# Designing a minibinder for a Flavobacterium protein

The target was a carboxypeptidase regulatory-like domain-containing protein from Flavobacterium.

Target sequence: MFSFLFLSAEKTYSQTKTLLGIVSDSLNTPLENANVLAKSLTEKPAIKFAIADNKGRFKIELQKGVPYEISVSYIGYKEQIFKLDGISCPENLNFKL

Starting binder sequence: SRKEILMKMILKAGVKLGKKITDDFIKEAAEQVGFDAEEMVKYYKKNKKKFDKILEEYKKALQ

A model of the two together, with the target as the first chain:
Amino acid sequence: MFSFLFLSAEKTYSQTKTLLGIVSDSLNTPLENANVLAKSLTEKPAIKFAIADNKGRFKIELQKGVPYEISVSYIGYKEQIFKLDGISCPENLNFKL
Amino acid sequence: SRKEILMKMILKAGVKLGKKITDDFIKEAAEQVGFDAEEMVKYYKKNKKKFDKILEEYKKALQ
Repeated sequence: MFSFLFLSAEKTYSQTKTLLGIVSDSLNTPLENANVLAKSLTEKPAIKFAIADNKGRFKIELQKGVPYEISVSYIGYKEQIFKLDGISCPENLNFKL
Repeated sequence: SRKEILMKMILKAGVKLGKKITDDFIKEAAEQVGFDAEEMVKYYKKNKKKFDKILEEYKKALQ
């Protein structure tokens, strides 16, 4: 199983992983419709998109091994930026605006 | 509406990247959040004057 996945990954260069998280304010109120943008920090940048649901939850598919700049924004709040180096692969990342 | 929220996010992303808002750009974004790609392109085109104004507002905000 381990080796089979390894061989498959070498033939496809666009393996992805899912990043989950919650966007909330300082009172832990979920921020529905908060924008989550992930800009790849590569020679040809691309952006991945997510919108927080009514519980402030977002899900975004990122390329494995690629560094990203995550931008989380909501109207009336200061934008937060977080950088993923592509080596640390967190499954969850929460934002408090 | 969720379509409008997504469209505004797509326009903002295009400005941040310095990219034109093409059909393919819209389709890629829609698919990422589970919206119908063809419907989002039609929505943009049906409301093009509105979204062109919003796009110009985002461009000005970056200056």

All structures and outcomes described here were predicted by computation, and none was measured.

## L62N

The first step replaced binder L62, a third-helix residue with no lasting target contact, with asparagine. The variant ranked far better than the starting design and became the parent sequence. N62 also stayed off the target, but binder K16 gained contact with target I47, and binder L17 exchanged target K39 for A46. These small, distant shifts did not clearly explain so large a gain.

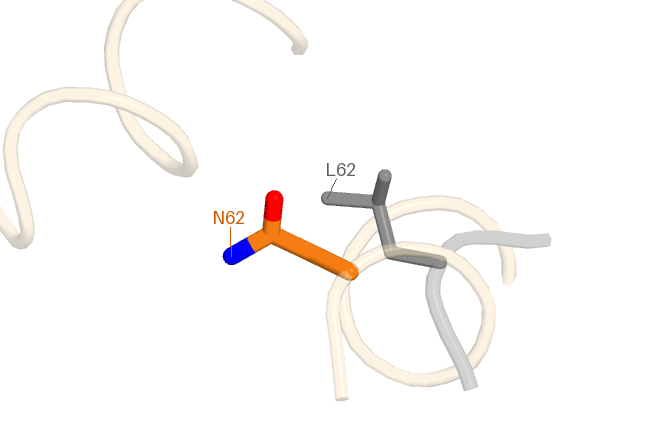
L62N, with no target residue near enough to draw; close-ups show the old side chain in gray, the new one in orange and target residues in blue. The close-ups each come from a single predicted structure, whose polar contacts are dashed; some don't hold up in repeat predictions, and the text doesn't count them.

## E38D

Binder E38, also in the third helix and without a steady partner on the target, was shortened to aspartate. The result scored far below the parent sequence. D38 made no steady contact either. Binder L17 lost target A46, while binder K16 and Q32 gained contacts with target K39, I47 and F49, leaving no evident reason for the drop.

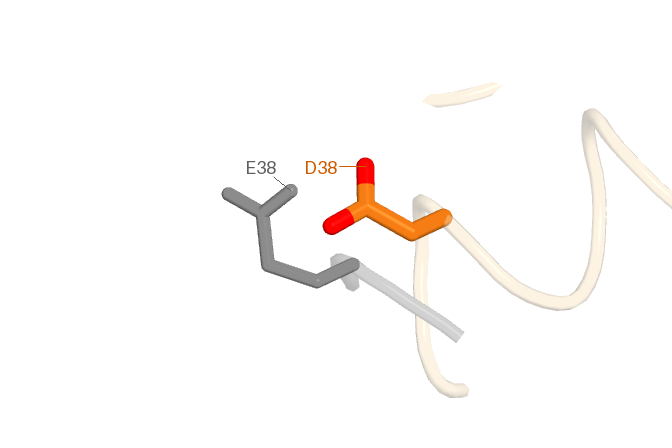
E38D, with no target residue close enough to show.

## F25Y

In the second helix, binder F25, which only grazed target F49, became tyrosine. The predicted effect was strongly negative, and the binder could no longer be placed reliably on the target. The added hydroxyl may have been poorly accommodated in nonpolar surroundings.

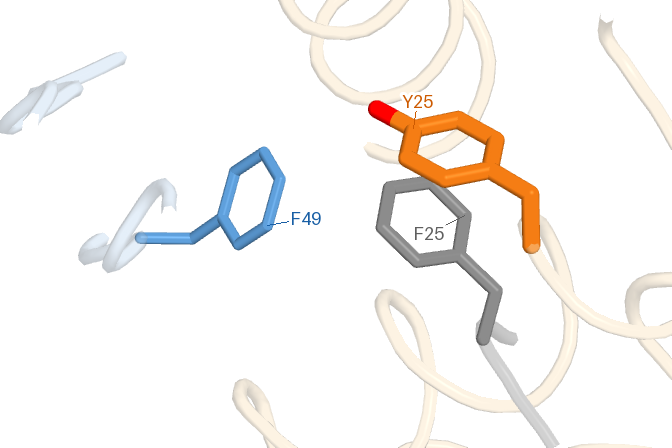
F25Y beside target F49.

## K12F

Binder K12 lay against target L37 from the first helix and was changed to phenylalanine. This design ranked far worse than the parent sequence, with no dependable binding geometry. A rigid ring may have fitted less readily against the target strands than the flexible lysine chain.

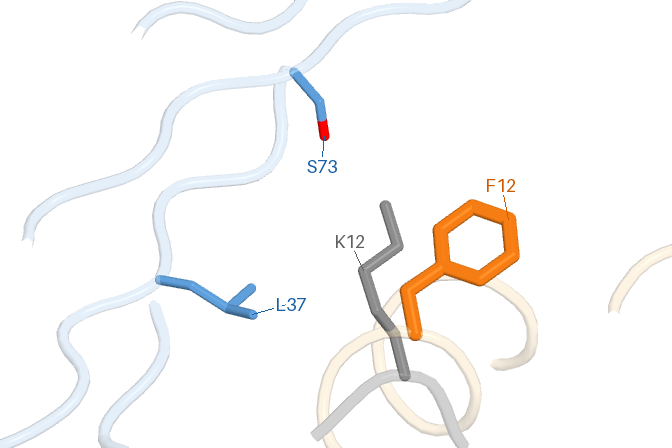
K12F with target L37 and S73.

## Q32I

Isoleucine replaced binder Q32, a second-helix residue that rested on target K48 and hydrogen-bonded to the backbone of target F49. The variant scored far below the parent sequence, and its placement was uncertain. An isoleucine side chain cannot form that hydrogen bond, which probably helped align the helix with the target strand.

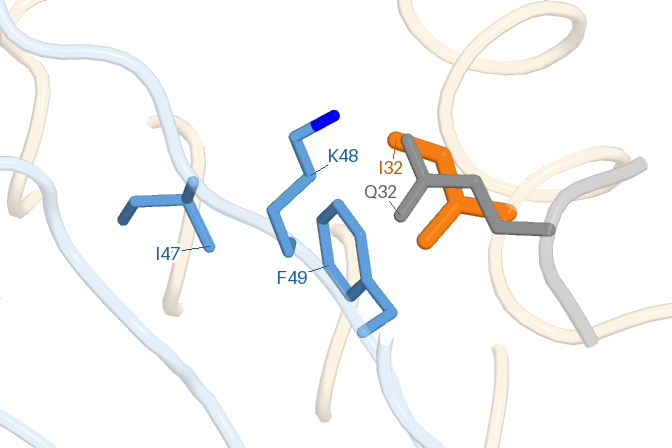
Q32I overlaid on the parent pose, with target I47, K48 and F49.

## I10L, L17Y and Q32W

This step combined I10L and L17Y in the first helix with Q32W in the second. Binder I10 had brushed target F49, L17 had touched target P45, A46 and I47, and Q32 had engaged target K48 and the F49 backbone. Together the changes ranked far worse, yielding no reliable complex. Crowding by the aromatic rings or loss of the glutamine hydrogen bond was plausible, but no single change could be blamed.

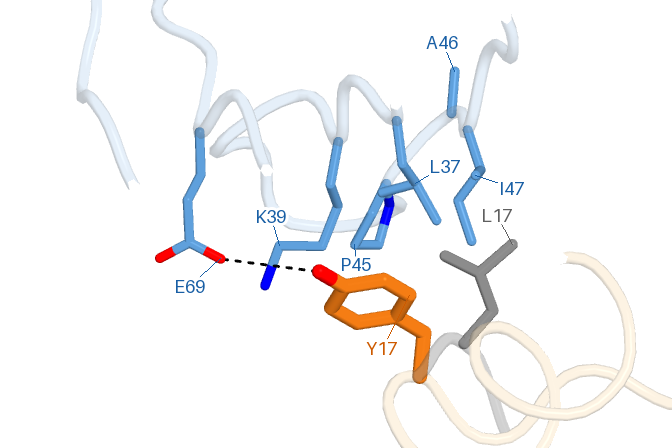
L17Y with target L37, K39, P45, A46, I47 and E69.

## K12R

Binder K12, in contact with target L37, was next changed to arginine. The predicted effect was large and negative. R12 hydrogen-bonded to target N35 and S73 in place of the L37 contact, while binder K16 gained a backbone hydrogen bond with target K39 and binder Q32 settled against target F49. Since phenylalanine had also fared badly, the position may have suited lysine's slim chain better than a broad, flat group.

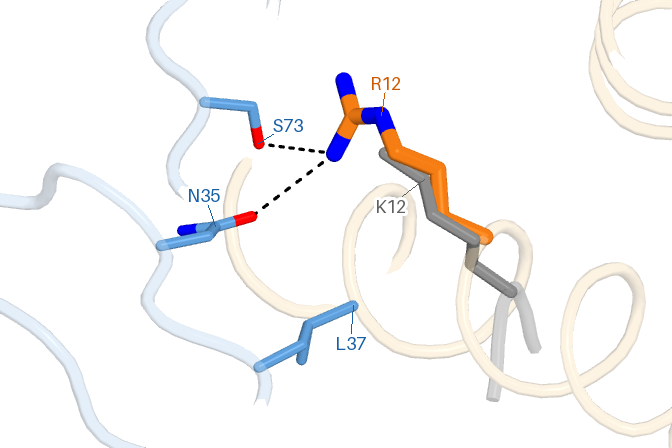
K12R with target N35, L37 and S73.

## I5V and V33K

Binder I5, touching target N33 from the first helix, became valine, and binder V33, touching target F49 and I51 from the second, became lysine. The pair scored far below the parent sequence and could not be positioned with confidence. Placing a charge against hydrophobic residues was a likely cost, although neither change was tested alone.

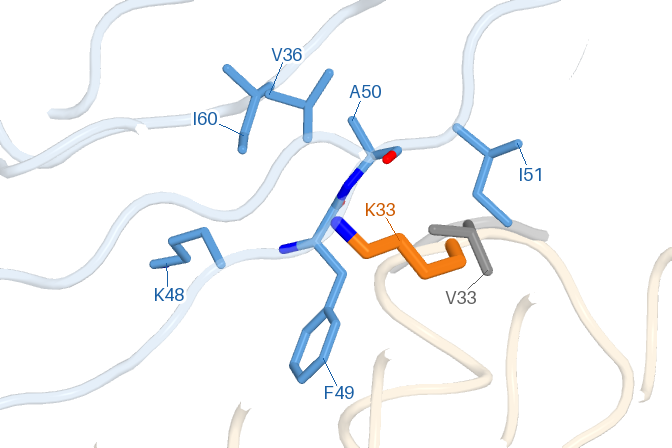
V33K overlaid on the parent pose, with target residues including F49, A50 and I51.

## R2Y and V33Q

Tyrosine replaced binder R2, which hydrogen-bonded to target N33 from the first helix, and glutamine replaced binder V33 over target F49 and I51. The design ranked far worse, and its binding mode was unresolved. As with V33K, a polar side chain may have been unsuitable on this nonpolar patch, but losing R2 could equally have been responsible.

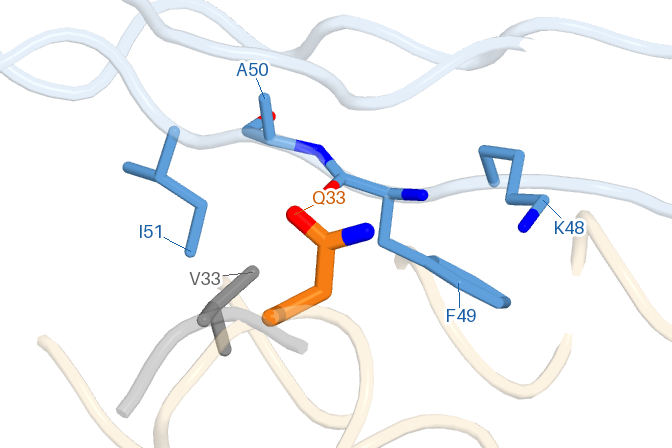
V33Q overlaid on the parent pose, with target K48, F49, A50 and I51.

## L17V

Binder L17, which reached target P45, A46 and I47 where a loop met a strand, was shortened to valine. The variant scored below the parent sequence. V17 kept target I47 and gained K39 but lost P45 and A46. Elsewhere, binder A13, F25 and Q32 gained contacts, whereas binder K12 and K16 lost target L37 and I47, respectively. Leucine's longer reach and greater helix propensity probably served this site better.

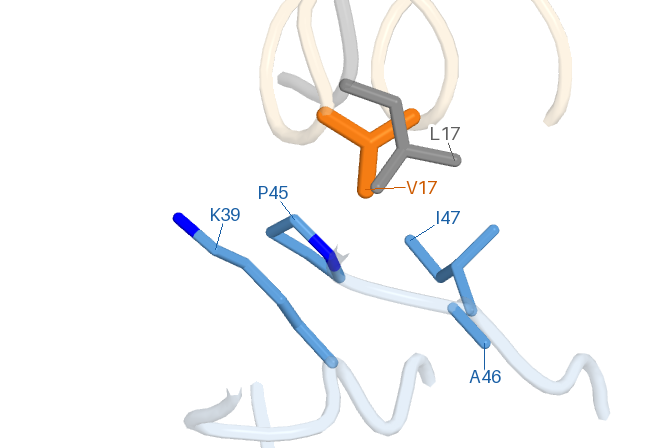
L17V with target K39, P45, A46 and I47.

## K16D

In the first helix, binder K16, which leaned on target I47, was changed to aspartate. This had a strongly negative predicted effect and left no trustworthy pose. The lysine had formed a salt bridge with target E79 in the starting design, so a short acidic residue may have been repelled there while also failing to reach I47.

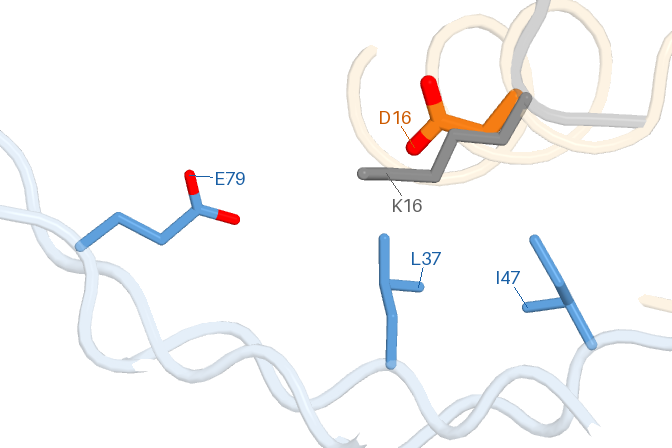
K16D overlaid on the parent pose, with target L37, I47 and E79.

## I10P, K16E and Q32R

The changes I10P, K16E and Q32R were made together. Binder I10 had lightly touched target F49, K16 had met target I47, and Q32 had contacted target K48 and the F49 backbone. The combination ranked far worse and gave no reliable arrangement. Each change was suspect, since proline disrupts helices, glutamate could repel target E79, and arginine brought positive charge near target K48.

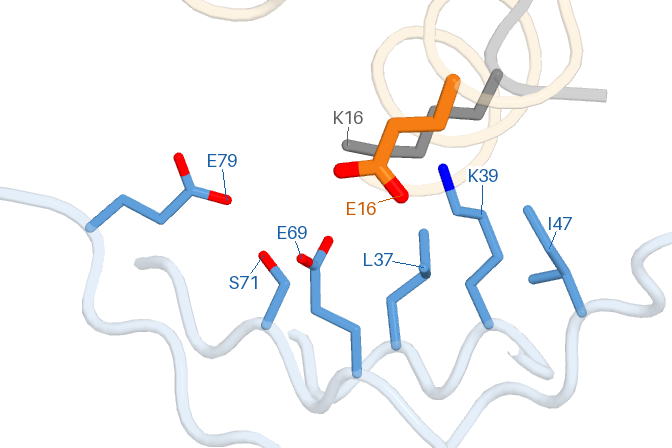
K16E with target residues including L37, I47, S71 and E79.

## Q32K

Binder Q32, with its contact to target K48 and hydrogen bond to the F49 backbone, was changed to lysine alone. The variant scored far below the parent sequence, and its position on the target was indeterminate. Charge repulsion may have contributed, but the similar result with isoleucine pointed to loss of the glutamine amide as the shared cause.

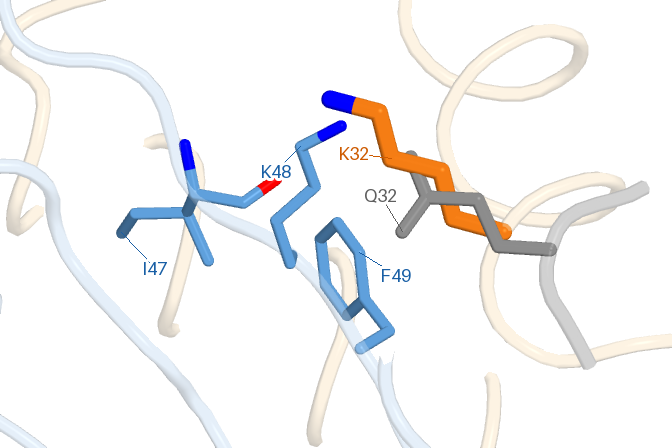
Q32K overlaid on the parent pose, with target I47, K48 and F49.

## R2E

Glutamate replaced binder R2, the hydrogen-bond partner of target N33. The predicted effect was strongly negative, with no well-defined complex. The shorter, acidic side chain probably could not reproduce that bond. This result also suggested that losing R2 might have been enough to explain the earlier R2Y and V33Q outcome.

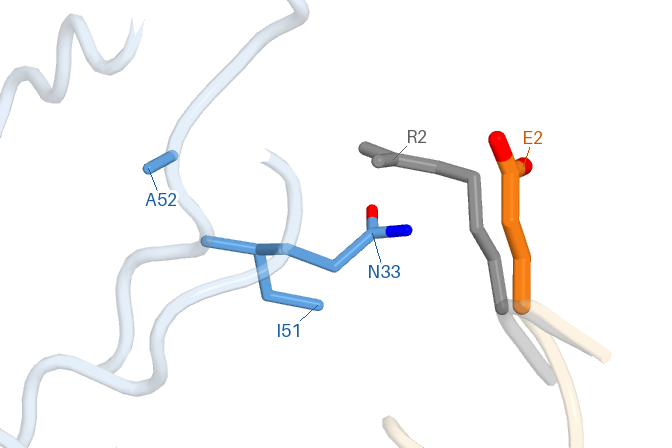
R2E overlaid on the parent pose, with target N33, I51 and A52.

## K20P and E28D

Binder K20, in the loop after the first helix, became proline, and binder E28, in the second helix, became aspartate. Neither had touched the target consistently. The pair ranked better and was carried forward as the parent sequence. The new residues also lacked steady contacts, so the interface offered no explanation. Proline may have stiffened the loop, but its effect was not separated from that of E28D.

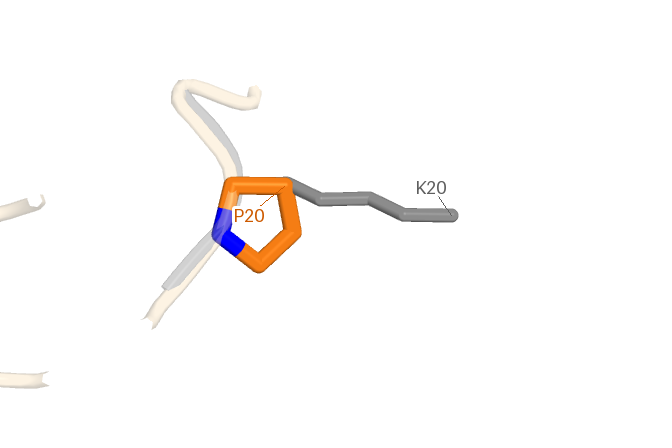
K20P, with no target residue within drawing range.

## G14A

Alanine replaced binder G14, a first-helix residue without a persistent target contact. Scoring above the parent sequence, this variant took its place. A14 gained no steady contact. Because alanine favors helices more than glycine does, it may have stabilized the helix that presented binder A13, K16 and L17 to the target.

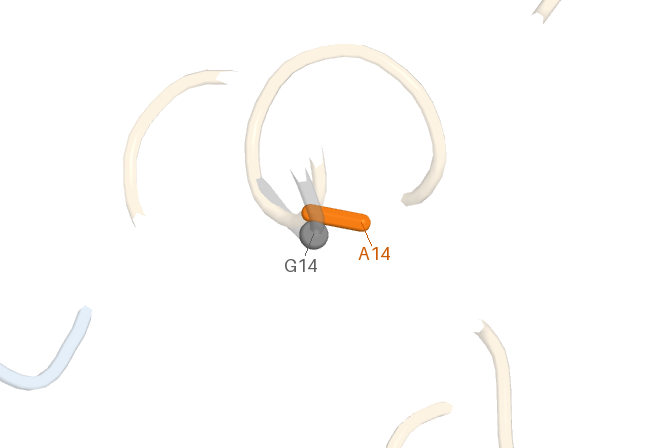
G14A, with no target residue near enough to appear.

## E38D with K20P, E28D and G14A in place

Binder E38, still without a steady target contact, was again changed to aspartate. This time the variant ranked about the same as the parent sequence, which was retained. D38 remained off the interface. The contrast with its earlier large penalty suggested that the effect depended on the rest of the sequence.

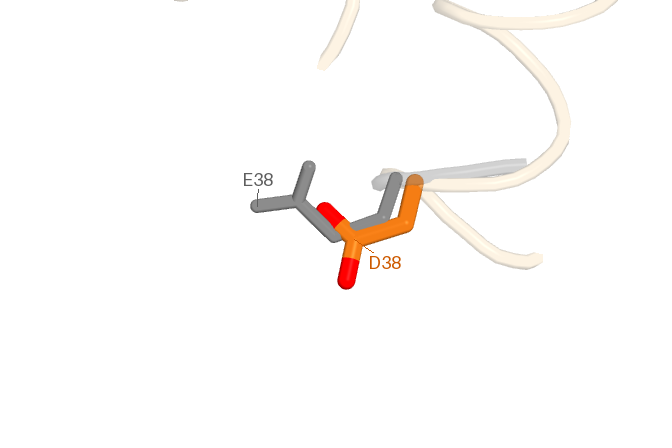
E38D in the updated binder, with no target residue close enough to draw.

## K16R, E38D and M40Q

This step joined K16R to E38D and M40Q. Binder K16 now lay against target L37 and I47 and formed a salt bridge with target E79, whereas binder E38 and M40, in the third helix, had no stable contacts. The predicted effect was positive, and all three changes were kept. R16 gave up the nonpolar contacts, preserved the salt bridge and added a hydrogen bond to target S71. D38 and Q40 stayed off the target, while binder F35, in a loop, gained contact with target I51. Arginine's ability to engage two polar partners plausibly helped, although no variant isolated it.

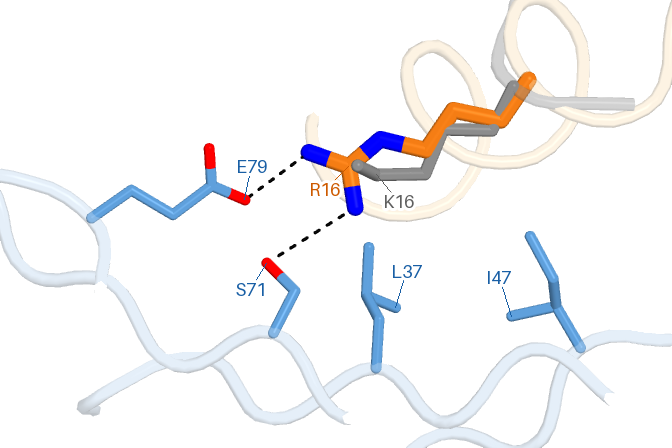
K16R with target L37, I47, S71 and E79.

## The accumulated changes

The best design carried G14A, K16R, K20P, E28D, E38D, M40Q and L62N. It ranked far better than the starting design, and its interface was predicted with confidence.

Final binder sequence: SRKEILMKMILKAAVRLGKPITDDFIKDAAEQVGFDADEQVKYYKKNKKKFDKILEEYKKANQ

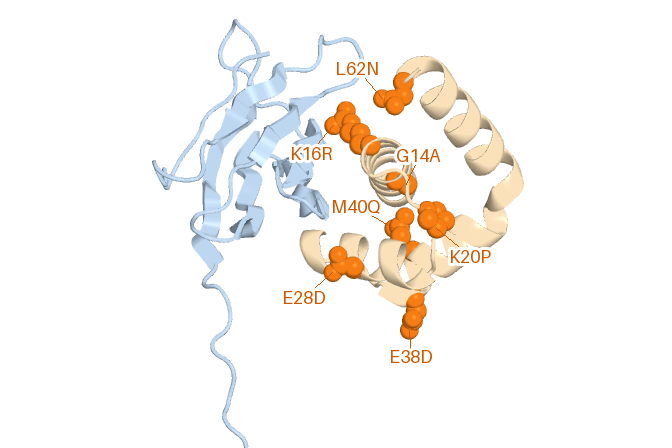
The final complex, with the target in pale blue, the binder in pale orange and side chains that differ from the start as orange spheres.

The predictions favored a hydrophobic binder face over the target strands, centered on target F49 and I51. Binder M9, I10, A13, A29 and V33 surrounded F49, with M9 also reaching target N35 and L37. Binder L6 and F35 helped cover I51, and binder I5 met target N33. Most of these positions were never varied alone, so their importance was inferred from the modelled structure. At binder position 17, leucine was preferred to valine for spanning target P45, A46 and I47.

Around this face, the predictions favored particular polar side chains on the binder: glutamine at 32 for the target F49 backbone, arginine at 2 near target N33, lysine at 12 near target L37, and a long, positively charged residue at 16 for target E79. R2 and K12 were not among the final design's main contacts, although replacing either had been costly earlier. Changes away from the interface also mattered, including alanine at 14 and asparagine at 62.

The predictions disfavored acidic residues at binder positions 2 and 16, phenylalanine or arginine at 12, tyrosine at 25, and every tested replacement of Q32. Less certainly, because they appeared only in combinations, they also argued against polar residues at 33 and proline within the first helix.